Interviewer: The target is a bacterial Fido domain-containing protein: MMRYLTVEEVILIHEYVLQLYGGVPGIRSIALLESAVHRPVTSFGGSDLYLSVFDKSASLIHAIIKNHPFVDGNKRTAIVSGIVFLRMNKYKLVVSEKRLIKLALDIADSEISLDDLSEFLKSYSVFK

The starting nanobody is: EVQLVESGGGLVQAGGSLRLSCVASGITIGDYPMAWYRQPPGNERDWVATIGEDFIDYADSVKGRFTVSRDNAKNTLYLQMNSLEPEDTATYYCWDNKHRIWGQGTLVTVSS

The predicted pose of the binder on its target:
Amino acid sequence: MMRYLTVEEVILIHEYVLQLYGGVPGIRSIALLESAVHRPVTSFGGSDLYLSVFDKSASLIHAIIKNHPFVDGNKRTAIVSGIVFLRMNKYKLVVSEKRLIKLALDIADSEISLDDLSEFLKSYSVFK
Amino acid sequence: EVQLVESGGGLVQAGGSLRLSCVASGITIGDYPMAWYRQPPGNERDWVATIGEDFIDYADSVKGRFTVSRDNAKNTLYLQMNSLEPEDTATYYCWDNKHRIWGQGTLVTVSS
């Protein structure tokens, strides 16, 4: 059964990110945060829009970056949230730190699509 | 034909060592992730170790005893298993993450 992050868990991840990397604390919009965190379970006509664990993780990462719900640390929070989501579902994302930084920047700049992000996560996530 | 073929399994006494090999044919292994899994008798397949471009990780139960490596020139993934315990008894499988294929497995039996 697939496990999902809660809003409270993403807030804890954000606090962790700020402890490690610094930044201004705060939630800019609770509504945009809720929208982003619930994106993986979005459905139309009773069917999930995002089917695979990789599609769902990609939707979460993309939504946090694009919705920008925190004052600071949105890119790092998005990446860490995606990694934690994959781990909760028995996948470890195996990429270098350099590639993670570039991934976050490319998402923010609209240089990669949701589908491209999902394929990247699938290719570099190993089942544990 | 595309396949992964494991070898090097067998019967070994507790405390002993084995080196497993996984030879790929029909594909070229590269810098993307490859992994070893094991399936103890009557149980699910468990992750053992992963090797990527500049990343190696191990399950806690094998850390310090097992070493994963690969030789791209020989198209081969390895698992060096030292200080073997009876709990290591399983069929060991090689996994290629990019092509999403399994090997056939090689049985390791560790006696006390």

Designer: All structures and binding effects here are computed predictions, not measurements.

Interviewer: Numbering sequentially along each chain, what does Asn97His in the binder's CDR3 do?

Designer: It is predicted to be harmful. A small amide becomes a larger imidazole ring, but neither the starting design nor this mutant has a reliable placement on the target, so no particular contact explains the loss.

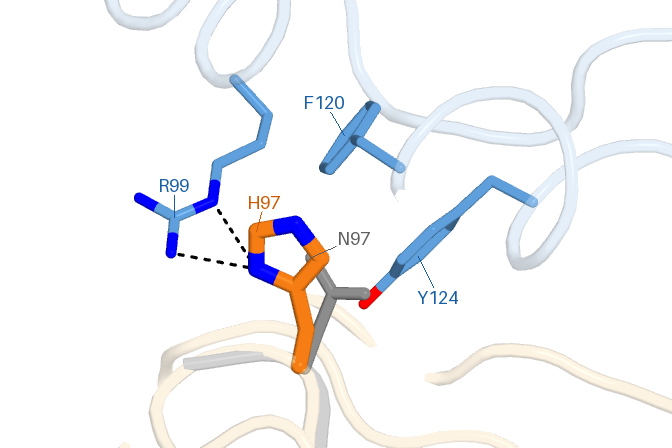
Asn97His near target Arg99, Phe120 and Tyr124, with the old binder laid onto the new pose, the old side chain gray, the new one orange and target residues blue. The close-ups each come from a single predicted structure, whose polar contacts are dashed; only those that persist from model to model count as bonds in the text.

Interviewer: What about Asp54Thr in CDR2?

Designer: It ranks about the same and is not kept. Threonine removes a negative charge and just grazes Ser96 in a target loop, apparently too little to matter.

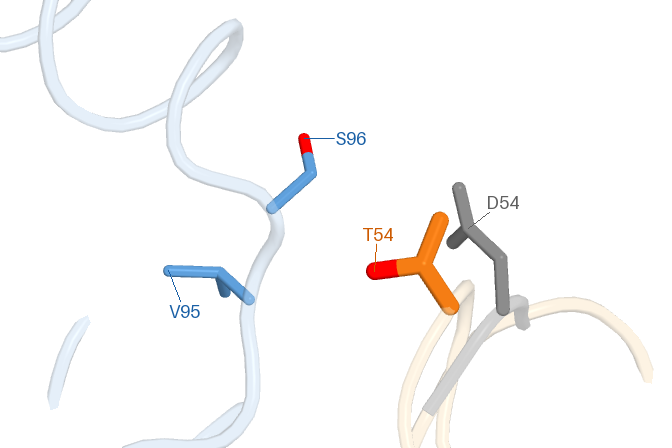
Asp54Thr beside target Val95 and Ser96.

Interviewer: And Ala35Phe in CDR1?

Designer: That mutant ranks worse than the start. A benzyl group needs much more room than a methyl, but the binding geometry remains uncertain, so crowding is only a guess.

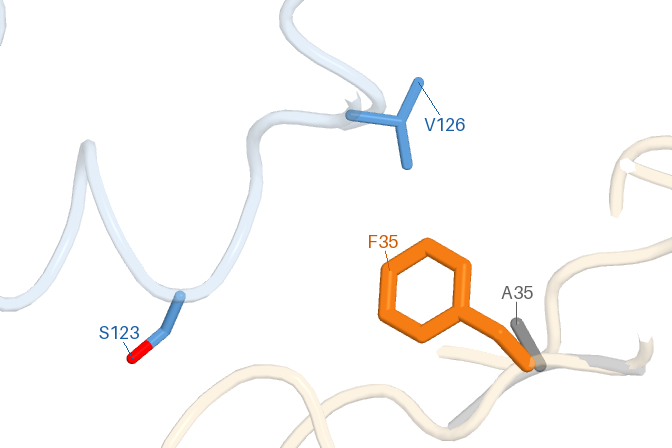
Ala35Phe near target Ser123 and Val126, with the old binder overlaid on the new pose.

Interviewer: How does Thr50Phe in CDR2 fare?

Designer: It is predicted to destabilize the complex. It trades a small hydroxyl-bearing side chain for a bulky ring, with no dependable contacts before or after to show why that hurts.

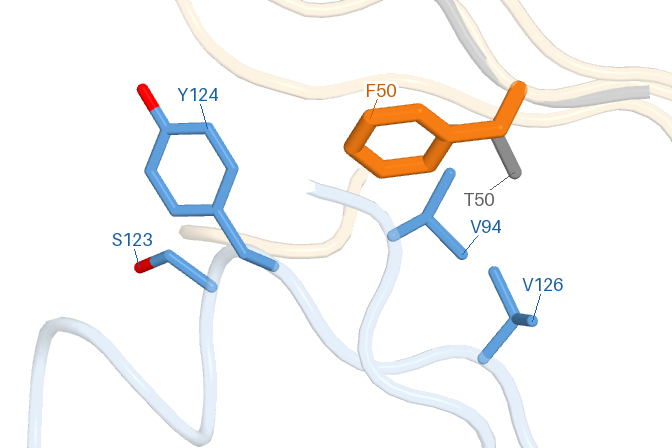
Thr50Phe near target Val94, Tyr124 and Val126, with the old binder overlaid on the new pose.

Interviewer: What happens with Asn97Gln in CDR3?

Designer: The prediction is harmful. Glutamine keeps the amide and adds a methylene, so reach may matter here, although the binder's placement is too uncertain to confirm it.

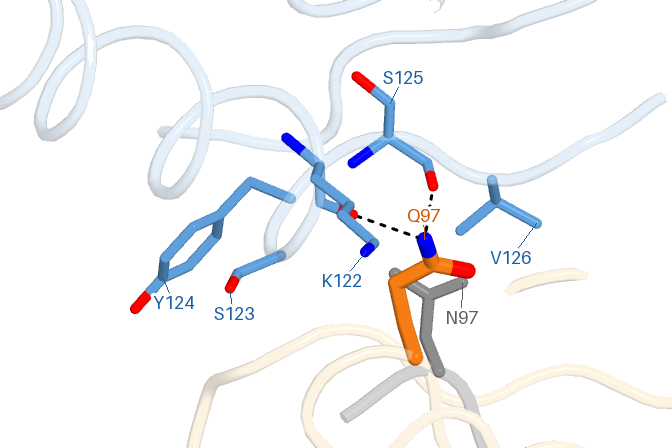
Asn97Gln beside the target stretch from Lys122 to Val126.

Interviewer: And Pro33Tyr in CDR1?

Designer: It ranks worse. No trustworthy interface emerges to explain this. Proline restricts the backbone, so replacing it might loosen the loop.

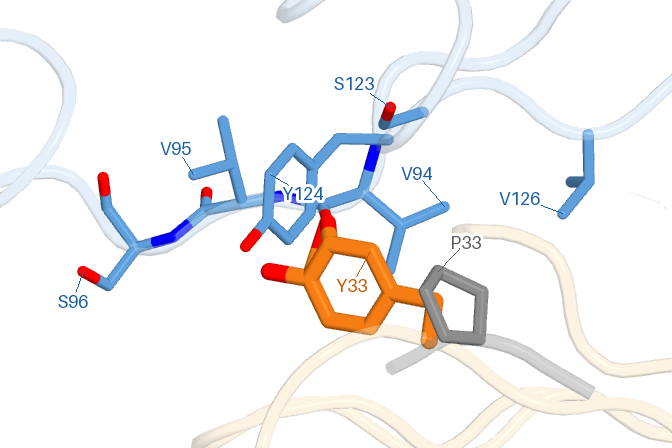
Pro33Tyr with target Val94, Tyr124 and Val126.

Interviewer: What does Asn97Tyr do?

Designer: It is predicted to destabilize the complex. Tyrosine offers CDR3 an aromatic face and a hydroxyl far from the backbone, yet the binder still finds no well-defined position.

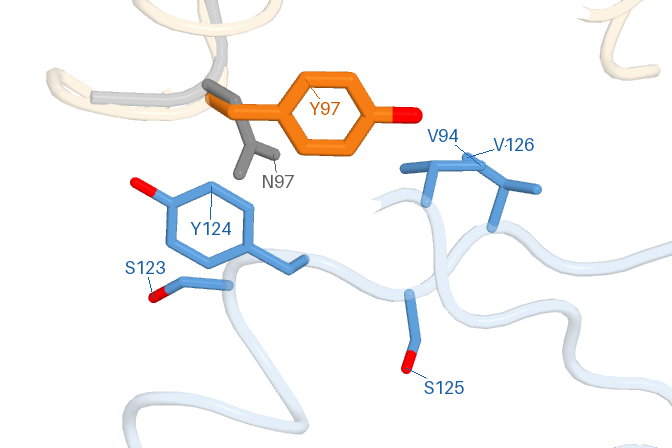
Asn97Tyr near target Val94 and Ser123 to Val126, with the old binder overlaid on the new pose.

Interviewer: How about Pro33Arg?

Designer: This ranks worse than the start, again without reliable contacts. Both an aromatic residue and a flexible cation lose here, which suggests that proline's compactness or rigidity is useful.

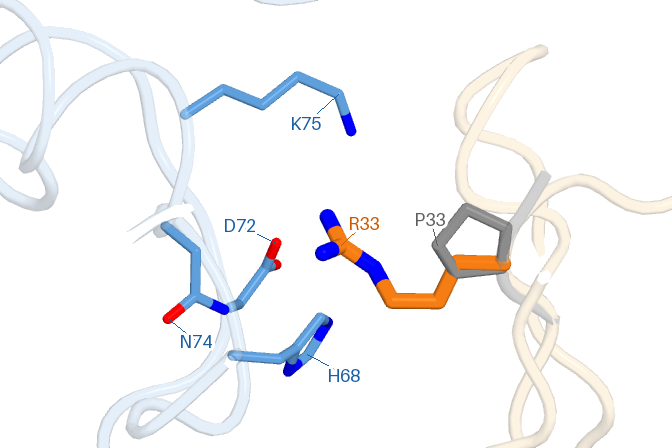
Pro33Arg near target His68, Asp72, Asn74 and Lys75, with the old binder overlaid on the new pose.

Interviewer: And Asn97Leu?

Designer: It is predicted to be harmful, so the starting sequence remains the best design so far. Leucine is near asparagine in size, but its side chain cannot hydrogen bond. The docking stays unresolved, though the replacements together suggest a need for a short, polar residue.

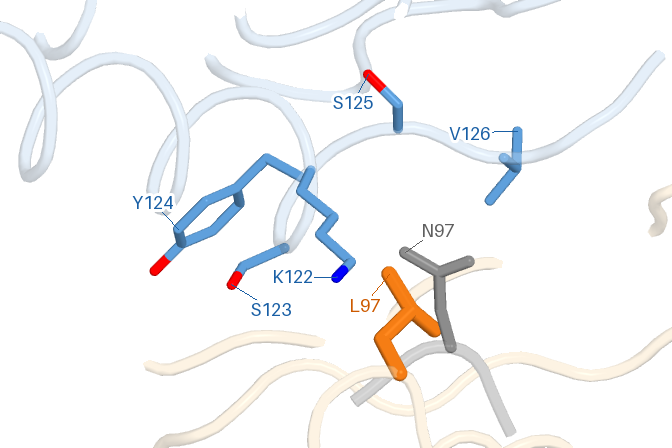
Asn97Leu alongside target Lys122 through Val126.

Interviewer: What comes of Asp54Tyr in CDR2?

Designer: It ranks better and becomes the best design so far. Where aspartate had no assignable partner, tyrosine rests against target loop residues Val95 and Ser96. Its longer reach may supply packing that threonine could not.

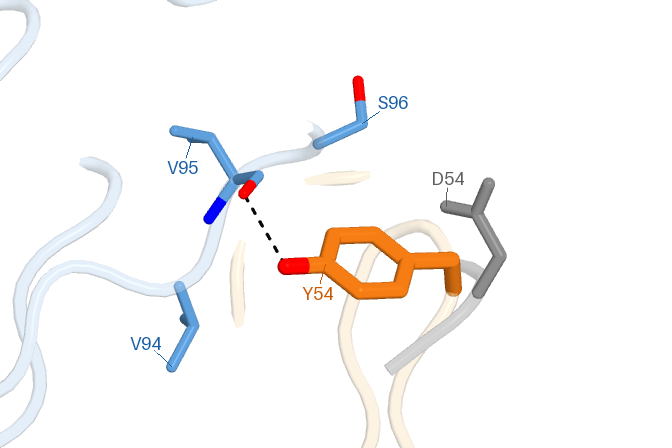
Asp54Tyr with target Val94, Val95 and Ser96.

Interviewer: With that tyrosine in place, what does Gly52Leu in CDR2 do?

Designer: It is predicted to stabilize the complex greatly, and it is carried forward. Glycine had no persistent contact, whereas leucine packs against target Val94 and Tyr124, plausibly covering a hydrophobic patch between loop and helix.

Contacts shift elsewhere too. In the binder's framework, Tyr37 gains a hydrogen bond to the backbone of target Phe127, and Trp47 settles against target Lys128. Binder Asp31 and Glu53 lose their salt bridges to target Arg99, and Asp31 now hydrogen bonds to target Tyr124 through its backbone instead of its side chain. The gain may therefore reflect a reseating of the binder as well as local packing.

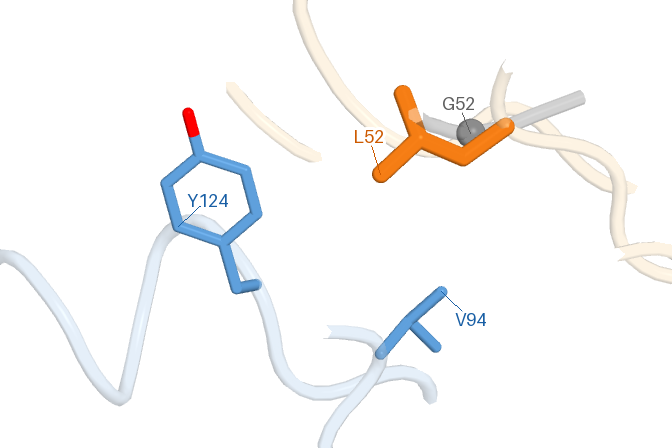
Gly52Leu with target Val94 and Tyr124.

Interviewer: On that background, how does Ile56Thr in CDR2 fare?

Designer: It ranks far worse. Isoleucine has no lasting contact with the target, yet with the smaller, more polar threonine the binder loses its defined placement. Direct contacts don't explain this; perhaps isoleucine supports the shape of CDR2.

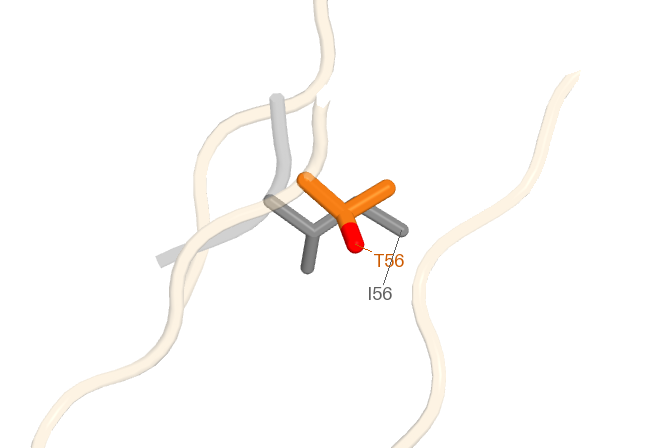
Ile56Thr, with no target residue near enough to draw.

Interviewer: And His99Asn in CDR3?

Designer: It is predicted to be harmless but brings no gain, so histidine stays. Neither side chain engages the target consistently, which fits the unchanged ranking.

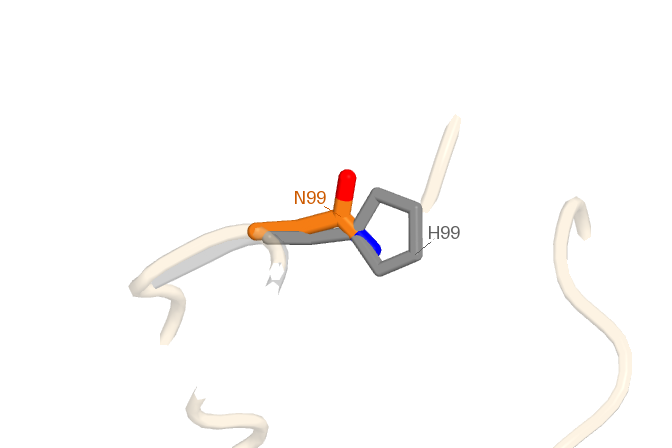
His99Asn, with no target residue within drawing range.

Interviewer: What about Leu52Ile?

Designer: That is predicted to be very harmful. Leucine lies against target Val94 and Tyr124, while its isomer leaves the whole binding arrangement in doubt. Isoleucine branches closer to the backbone, so the patch or the binder's loop probably depends on shape as well as hydrophobicity.

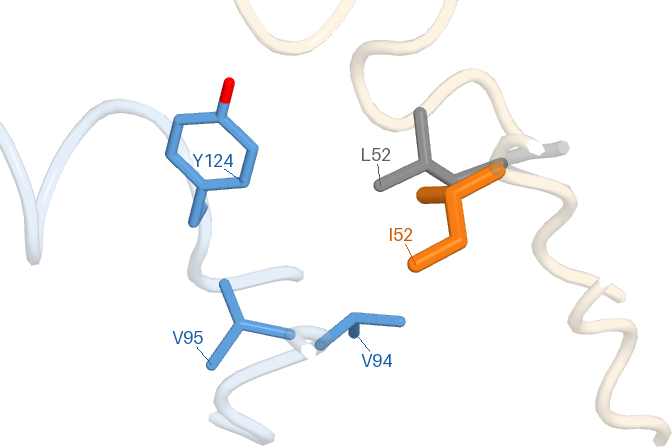
Leu52Ile near target Val94, Val95 and Tyr124.

Interviewer: What does Tyr54Glu do?

Designer: It is predicted to be helpful and joins Leu52 in the best design so far. With Leu52 present, tyrosine no longer holds a steady contact with the target, and glutamate makes none either, so contacts don't account for the gain. A charged residue may suit an exposed position, or feel a distant attraction to this lysine-rich site.

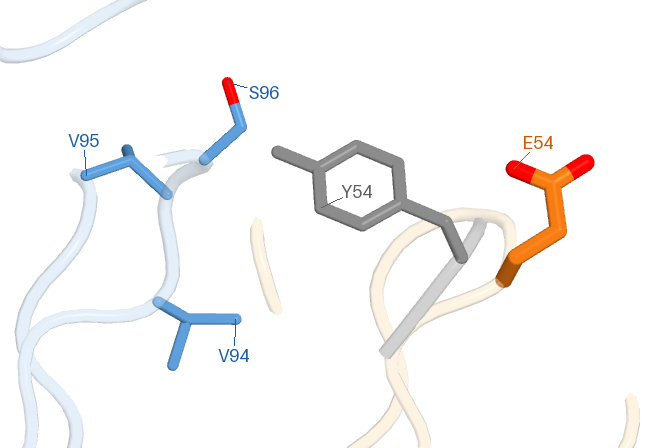
Tyr54Glu near target Val94, Val95 and Ser96.

Interviewer: And Asp31Tyr in CDR1?

Designer: The ranking is essentially unchanged, and aspartate stays. Its backbone hydrogen bond to target Tyr124 gives way to a glancing touch from the new tyrosine, suggesting that the bond is dispensable or its loss is offset.

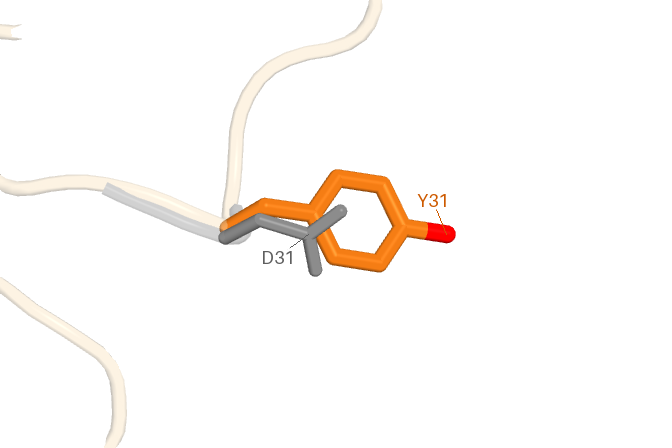
Asp31Tyr, with no target residue close enough to show.

Interviewer: Which design is best overall?

Designer: Gly52Leu+Asp54Glu, which ranks far better than the start and has a confidently predicted interface. Its sequence is: EVQLVESGGGLVQAGGSLRLSCVASGITIGDYPMAWYRQPPGNERDWVATILEEFIDYADSVKGRFTVSRDNAKNTLYLQMNSLEPEDTATYYCWDNKHRIWGQGTLVTVSS

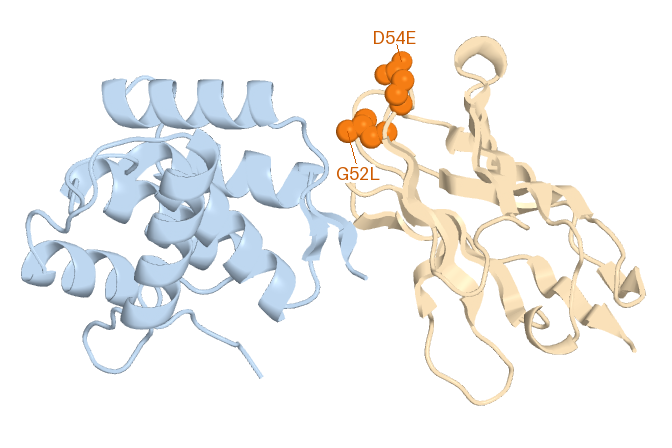
The whole final complex, with the target pale blue, the binder pale orange and the Gly52Leu+Asp54Glu side chains as orange spheres.

Interviewer: What does this target want from a binder?

Designer: The predictions favor closely fitted packing over target Val94, Tyr124 and Val126. Binder Pro33 lies against that whole patch, Leu52 covers Val94 and Tyr124, and Thr50 meets Val126. Binder aromatics extend the cover, with Phe55 on target Val94 and Tyr32 on target Ser123 and Tyr124.

They also favor a short amide at binder position 97. Asn97 hydrogen bonds to the backbone of target Lys122, Ser123 and Ser125, where helix gives way to strand, and packs against Val126. That fit may explain why every replacement ranks worse, although those comparisons, like the ones at positions 33, 35 and 50, come from the poorly placed starting design.

Around this center, binder Asp57 forms salt bridges with target Lys92 and Lys128, and binder Lys98 hydrogen bonds to target Ser123. The framework takes part through Tyr37 and Trp47. Binder Arg100 leans on target Lys122 despite their like charges, a pairing no mutant probes.

So the predictions favor leucine at 52, proline at 33 and asparagine at 97, along with glutamate at 54 and isoleucine at 56, even though those two lack steady target contacts. Positions 31 and 99 each tolerate the mutation tried. The changes to avoid are phenylalanine at 35 or 50, large residues at 33, longer or nonpolar side chains at 97 and, above all, isoleucine at 52 or threonine at 56.